Q: The target is a helix-turn-helix transcriptional regulator from Acetobacteraceae: MNSEWVYKELGQKIRERRNDLGLTQLELAQKIGLARGSVANIEAGRQSVLLHQFLTLCSVLDLDPCLALPSPNLESEEQIEMPENVRNAVQKLKKISGKIGSEKS

The starting binder is this nanobody: QVQLQESGGGLVQAGGSLRLSCAVSGSTFSIYAFDWYRQAPGKQRELVASLTRLGLAYYADSVKGRFTITRDNAKNTVYLQMNSLKPEDTAVYYCHAFDLRPPPGSIGERYWGQGTQVTVSS

Co-folded model of the target and the binder:
């Protein structure tokens, strides 16, 4: 499975959230202990993100990790069939993430 | 409308300690992340410490191990405990806040205090 889509989607979510908060790439980089160029590469999907870096990014951006994770969205027309237990788990995660984003402040 | 007021600055000998306070009024304290910045004469303003809503702290390398940022939600106050102060720490220190939950369709607002002078004599 190609991993490029994962980091492209994550990078776009990070960039959008950073912009919503009015932070520059430099300010974000400083808050997470990285160079500005690393933030630029992460946002462009050119650089992978270690798990602890992902969690730090979410904390700094006050972003729900469940919402920030790239989702293997199985509602696409070209998705292959998957076991029902896997489909149910994915649906639960989407439901929880949506509820947190809309109801918890 | 949100106001940040720093206090606790002053003159201190090298090796000494100060605690800066940043009192926050005019809005809900809990939706902000807080930073301390400093600006020495002739230098660019630099980030010293950052604290997320969930309590994760970042420190610049130059102050790591000597400075501690904390928040007291009950008092709507952010603190910077500065220990083992050096002449290089001499600067105006600014409290900075940014809104983590801007209204839909808005960009989050940023707020600065007026600054408090810290002078460390050798």
């Amino acid at each position: 499975m190609n991993s490029e889509w994962v980091y492209k989607e994550l990078g776009q979510k990070i960039r959008e959230r950073r912009n919503d908060l009015g932070l520059t790439q430099l300010e974000l980089a400083q808050k997470i202990g990285l160079a500005r160029g690393s933030v630029a590469n992460i946002e462009a999907g050119r650089q992978s993100v270690l798990l602890h870096q992902f969690l730090t990014l979410c904390s700094v951006l006050d972003l729900d990790p469940c919402l920030a994770l790239p989702s293997p969205n199985l509602e696409s027309e070209e998705q292959i069939e998957m076991p029902e237990n896997v489909r149910n788990a994915v649906q639960k995660l989407k439901k929880i993430s949506g509820k947190i984003g809309s109801e918890k402040s | 409308q949100v106001q940040l007021q720093e206090s606790g600055g002053g003159l201190v000998q090298a090796g000494g300690s100060l605690r800066l306070s940043c009192a926050v009024s005019g809005s809900t304290f809990s939706i902000y992340a807080f930073d301390w910045y400093r600006q020495a004469p002739g230098k660019q303003r630099e980030l010293v410490a950052s604290l997320t809503r969930l309590g994760l702290a970042y420190y610049a390398d130059s102050v790591k191990g000597r400075f501690t940022i904390t928040r007291d939600n009950a008092k709507n106050t952010v603190y910077l405990q500065m220990n083992s102060l050096k002449p290089e720490d001499t600067a105006v220190y600014y409290c900075h806040a940014f809104d983590l939950r801007p209204p839909p369709g808005s960009i989050g607002e940023r707020y600065w205090g007026q600054g408090t002078q810290v002078t460390v004599s050798s």

A: Every structure and effect on binding described here is computed, not measured.

Q: What does the binder swap Tyr58Leu, in CDR2, do?

A: It comes out ahead in the prediction and becomes the reference, the best design so far, on which further swaps are made. Tyr58 lies against target Lys31, whereas Leu58 meets target Thr56, and binder Leu56 gains contact with target Ser59. The smaller, nonpolar side chain may fit this helical surface better.

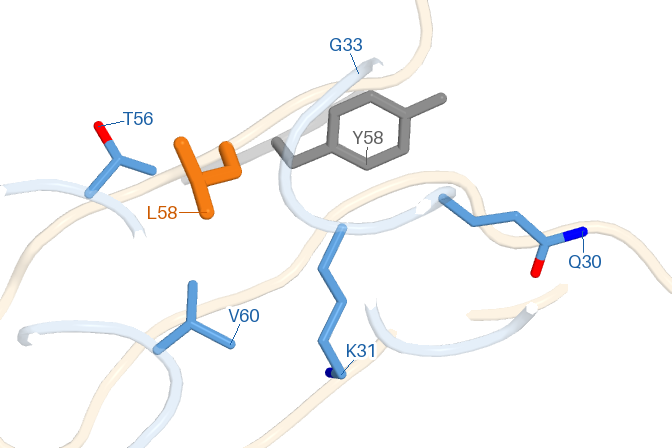
Tyr58Leu, with the old side chain gray, the new one orange, and target Gln30, Lys31, Gly33, Thr56 and Val60 blue. Dashes in these pictures mark polar contacts in a single prediction; the text goes by what most predictions agree on, which may be fewer bonds.

Q: And Ser50Gly, also in CDR2?

A: Predicted binding is weaker, so Ser50 stays. Its hydroxyl hydrogen-bonds to target Lys31, while glycine has no side chain and makes no lasting contact. The binder's framework residue Leu47 also loses touch with target Gln30.

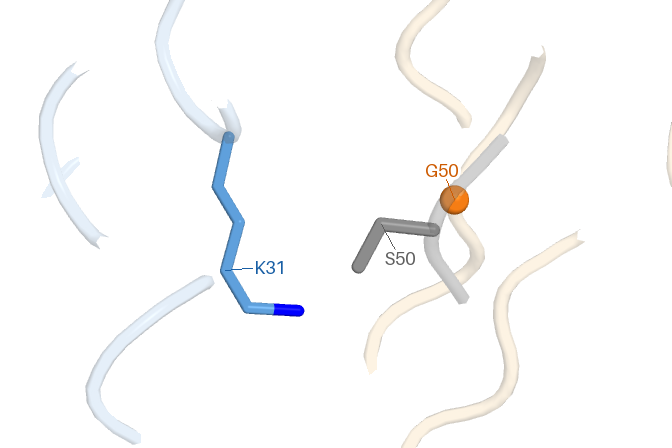
Ser50Gly beside target Lys31.

Q: How about Ile107Ser, in CDR3?

A: The prediction is essentially unchanged, and the reference keeps Ile107. Isoleucine only grazes target Asn19 through Gly22, and serine skims much the same stretch, so there seems to be little to lose.

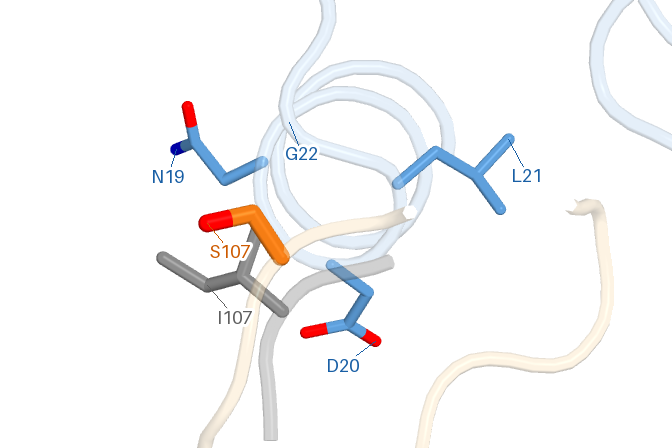
Ile107Ser with target Asn19, Asp20, Leu21 and Gly22.

Q: What happens with Pro102Leu, in the same loop?

A: That design is far less likely to bind, by the model, and is dropped. Pro102 only brushes target Asp20, and the variant cannot be placed reliably on the target, so contacts don't explain the loss. Proline's rigid ring may help hold CDR3 in shape.

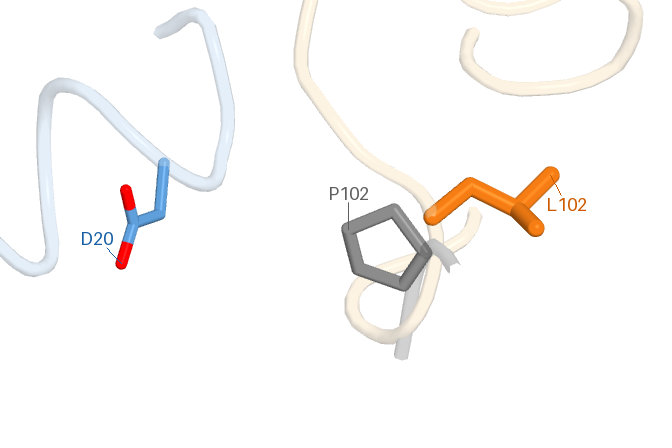
Pro102Leu laid onto the reference's pose, near target Asp20.

Q: What about Leu100Val, also in CDR3?

A: It outperforms the reference in silico and takes its place. Valine keeps the backbone hydrogen bond to target Arg17 and the contact with target Asp62, but no longer rests on target Leu21. Binder Gly108 also loses its backbone bond to target Asp20. These losses leave the gain unexplained.

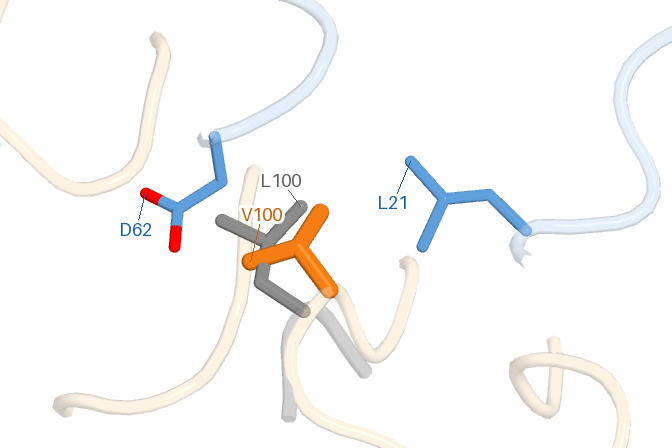
Leu100Val with target Leu21 and Asp62, the old binder laid onto the new pose.

Q: And Val100Tyr at that position?

A: It comes out behind in the prediction, so Val100 remains. Tyrosine lies against target Leu21, Val60 and Asp62 and hydrogen-bonds to that valine's backbone, but the bond to target Arg17 disappears. Binder Ile107 gains contact with target Gly22, while binder Pro102 leaves target Leu21. The bulky ring may shift the loop at a cost its new contacts don't repay.

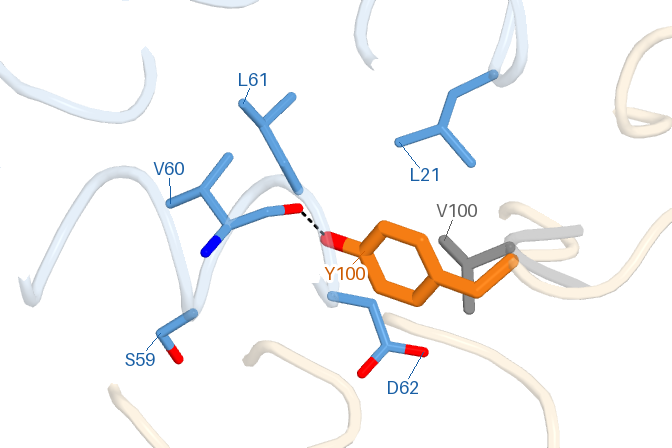
Val100Tyr among target Leu21, Ser59, Val60, Leu61 and Asp62.

Q: What do Phe98Asn and Val100Met do together in CDR3?

A: Predicted binding is stronger, and both swaps enter the reference. Phe98 sits against target Leu21 and Leu23, whereas Asn98 hydrogen-bonds to the backbone of target Leu21. Met100 keeps the backbone bond to target Arg17, and its long, flexible side chain reaches target Leu21 and Leu61 as well as Asp62. Binder Gly108 regains its bond to target Asp20, while binder Pro102 eases off target Leu21. Neither swap appears alone, so neither can take the credit.

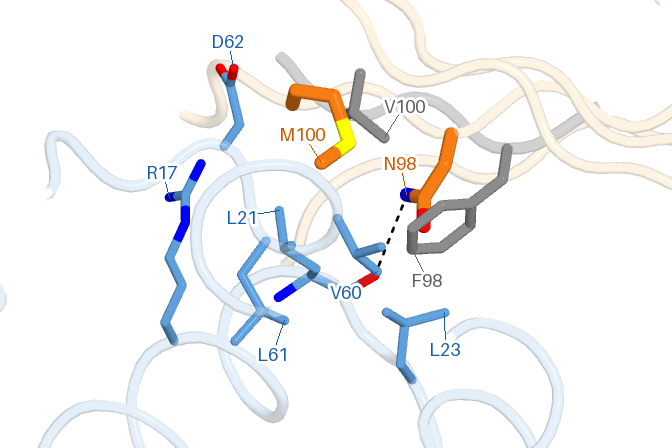
Phe98Asn and Val100Met with target Arg17, Leu21, Leu23, Val60, Leu61 and Asp62.

Q: Back in CDR2, how does Leu58Pro fare?

A: It underperforms in silico, and Leu58 is kept. Proline gives up leucine's contact with target Thr56 and only skims target Lys31 and Val60. It probably lacks the reach, and it may also strain the backbone.

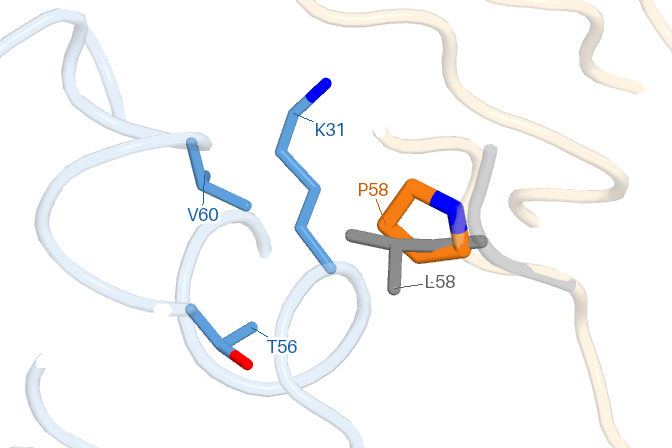
Leu58Pro near target Lys31, Thr56 and Val60.

Q: And Leu54Phe, in the same loop?

A: The designs come out about level in the prediction, so Leu54 stays. Leucine hardly reaches target Asp62, while phenylalanine rests against it. A nonpolar ring presumably gains little from meeting a charged carboxylate.

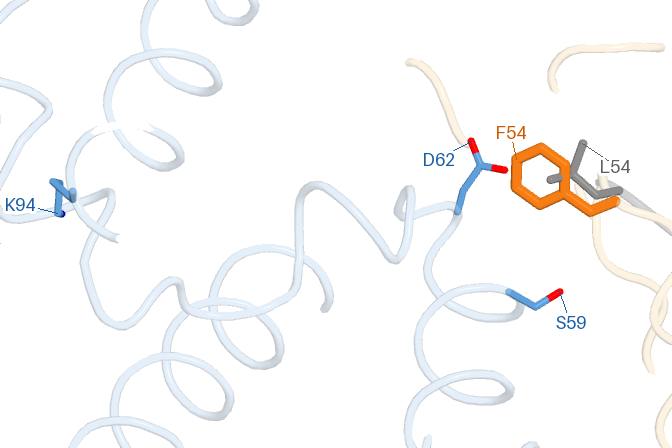
Leu54Phe with target Ser59, Asp62 and Lys94.

Q: What about Leu58Val in CDR2 with Pro102Leu in CDR3?

A: Predicted binding is much weaker, and neither swap is kept. In the reference, Leu58 meets target Thr56 and Pro102 lightly touches target Asp20 and Leu21. The variant has no trustworthy placement to compare. Pro102Leu alone does similar damage in an earlier design, so it may be the cause, leaving valine's effect unknown.

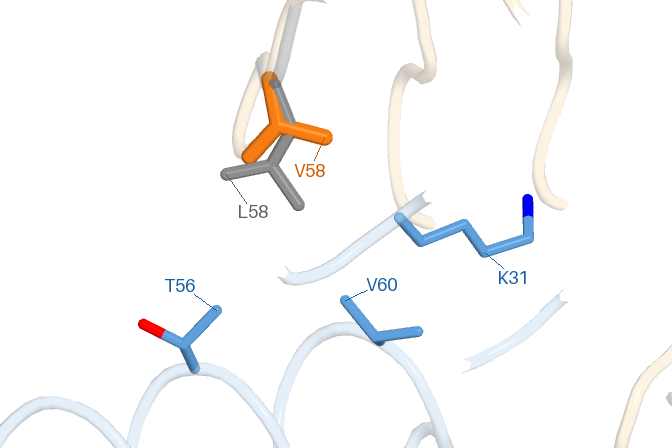
Leu58Val laid onto the reference's pose, with target Lys31, Thr56 and Val60.

Q: What does Asn98Arg do in CDR3?

A: It falls far behind in the prediction, so Asn98 remains. Arginine lies against target Leu23 but loses the hydrogen bond to the backbone of target Leu21. A short, neutral amide seems to suit this leucine-lined spot much better than a long, charged side chain.

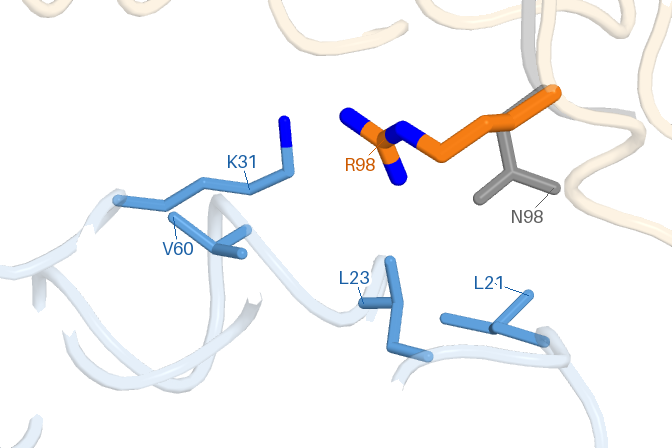
Asn98Arg among target Leu21, Leu23, Lys31 and Val60.

Q: How about Asp35Gln in CDR1 with Gly108Leu in CDR3?

A: By the model, this design is much less likely to bind, and the reference stands. Asp35 forms a salt bridge with target Lys31, and Gly108 bonds backbone to backbone with target Asp20. The variant's position on the target is too uncertain to read contacts from. Glutamine removes the charge, and leucine may crowd or stiffen the loop, so either could be responsible.

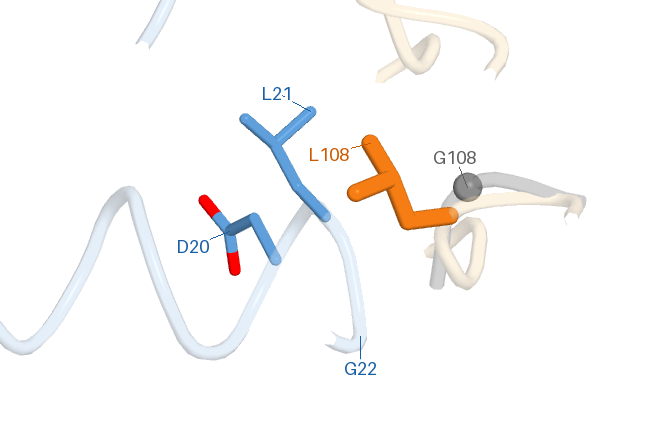
Gly108Leu laid onto the reference's pose, by target Asp20, Leu21 and Gly22.

Q: And Asp35Gly in CDR1 with Leu54Gly in CDR2?

A: The pair underperforms by a wide margin in silico and is set aside. Again, no dependable bound arrangement emerges. Leu54 only grazes target Asp62, so losing the salt bridge from Asp35 to target Lys31 is the likelier cause. Still, the swaps aren't separated, and added glycines could also loosen the binder's structure.

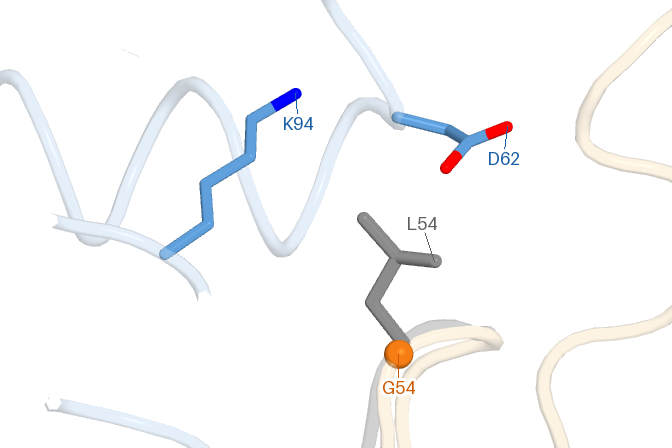
Leu54Gly laid onto the reference's pose, near target Asp62 and Lys94.

Q: What happens with Arg110Glu, in CDR3?

A: Predicted binding weakens, and Arg110 stays. Arginine forms a salt bridge with target Glu27 and hydrogen-bonds to the backbone of target Gly22. Glutamate does neither and puts a negative charge near that same Glu27, which probably repels it. Binder Asn98 also loses its bond to target Leu21.

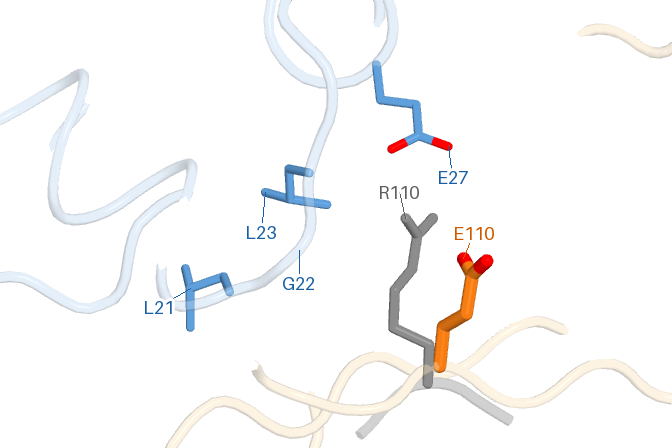
Arg110Glu with target Leu21, Gly22, Leu23 and Glu27.

Q: What about Ile107Leu, in the same loop?

A: It is about as likely to bind as the reference, by the model, and isn't carried forward. Leucine settles against target Asp20 and Gly22, which isoleucine only brushes, with no evident benefit. Since serine also changes little, this side chain appears to matter little.

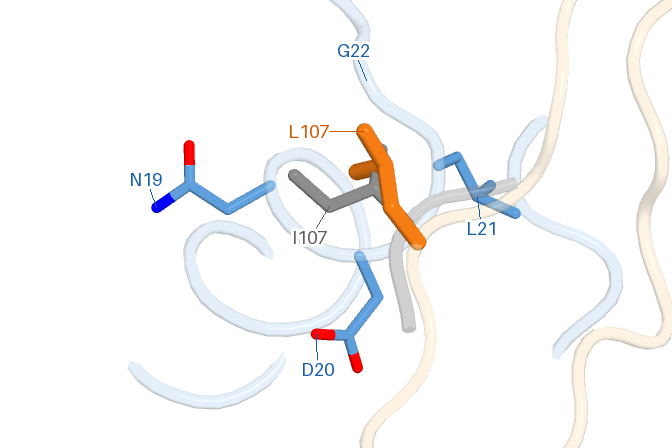
Ile107Leu beside target Asn19, Asp20, Leu21 and Gly22.

Q: And Arg53His, in CDR2?

A: This design comes out behind in the prediction, so Arg53 is kept. Both side chains lie against target Asp62, but only arginine forms a salt bridge with it. Histidine is shorter and mostly uncharged at neutral pH, which suggests that the charge pairing matters beyond simple contact.

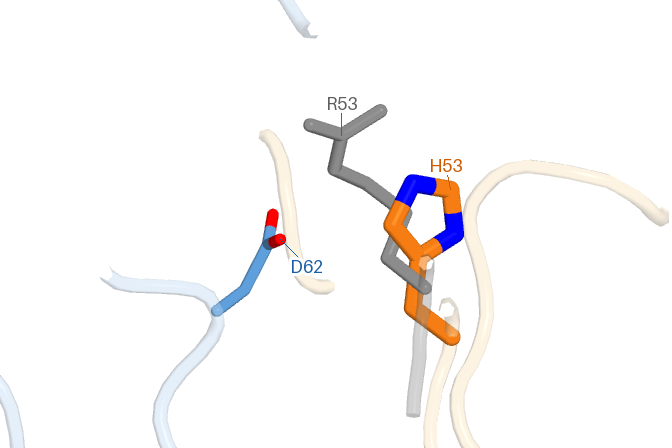
Arg53His next to target Asp62.

Q: Which design is best overall?

A: The one carrying Tyr58Leu, Phe98Asn and Leu100Met relative to the start. Its predicted binding is far stronger than the starting design's, and its interface is modelled with confidence.

Its sequence is: QVQLQESGGGLVQAGGSLRLSCAVSGSTFSIYAFDWYRQAPGKQRELVASLTRLGLALYADSVKGRFTITRDNAKNTVYLQMNSLKPEDTAVYYCHANDMRPPPGSIGERYWGQGTQVTVSS

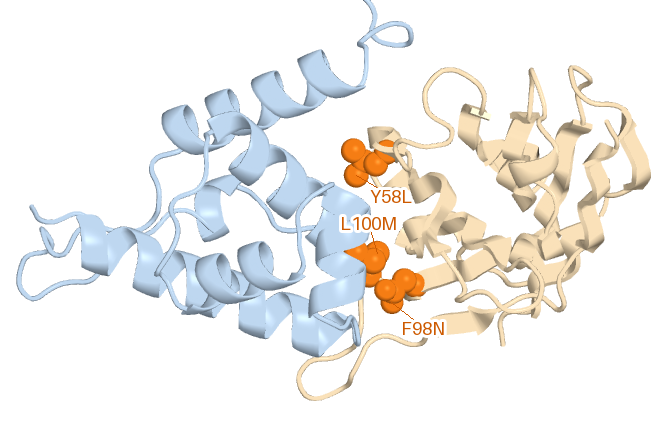
The whole final complex, with the target pale blue, the binder pale orange and the side chains that differ from the start as orange spheres.

Q: What does this target want from a binder?

A: The predictions favor opposite charges facing the target's charged side chains: binder Asp35 at target Lys31, binder Arg110 at target Glu27, and binder Arg53 at target Asp62. Binder Arg101 also pairs with that aspartate, though no swap tests it, and Asp35 changes only alongside other residues.

They also favor short hydrogen-bonding side chains, with binder Ser50 reaching target Lys31 and binder Asn98 the backbone of target Leu21. Nonpolar, non-aromatic side chains suit binder positions 58 and 100: leucine against target Thr56, and methionine, in company with Asn98, against target Leu21 and Leu61 while its backbone bonds to target Arg17.

Binder positions 54 and 107 tolerate some variety, but extra contact there brings no predicted gain. The predictions argue against removing or reversing the paired charges, and against glycine at binder position 50, proline at 58, arginine at 98 or tyrosine at 100. They also favor keeping binder Pro102, even though it scarcely meets the target.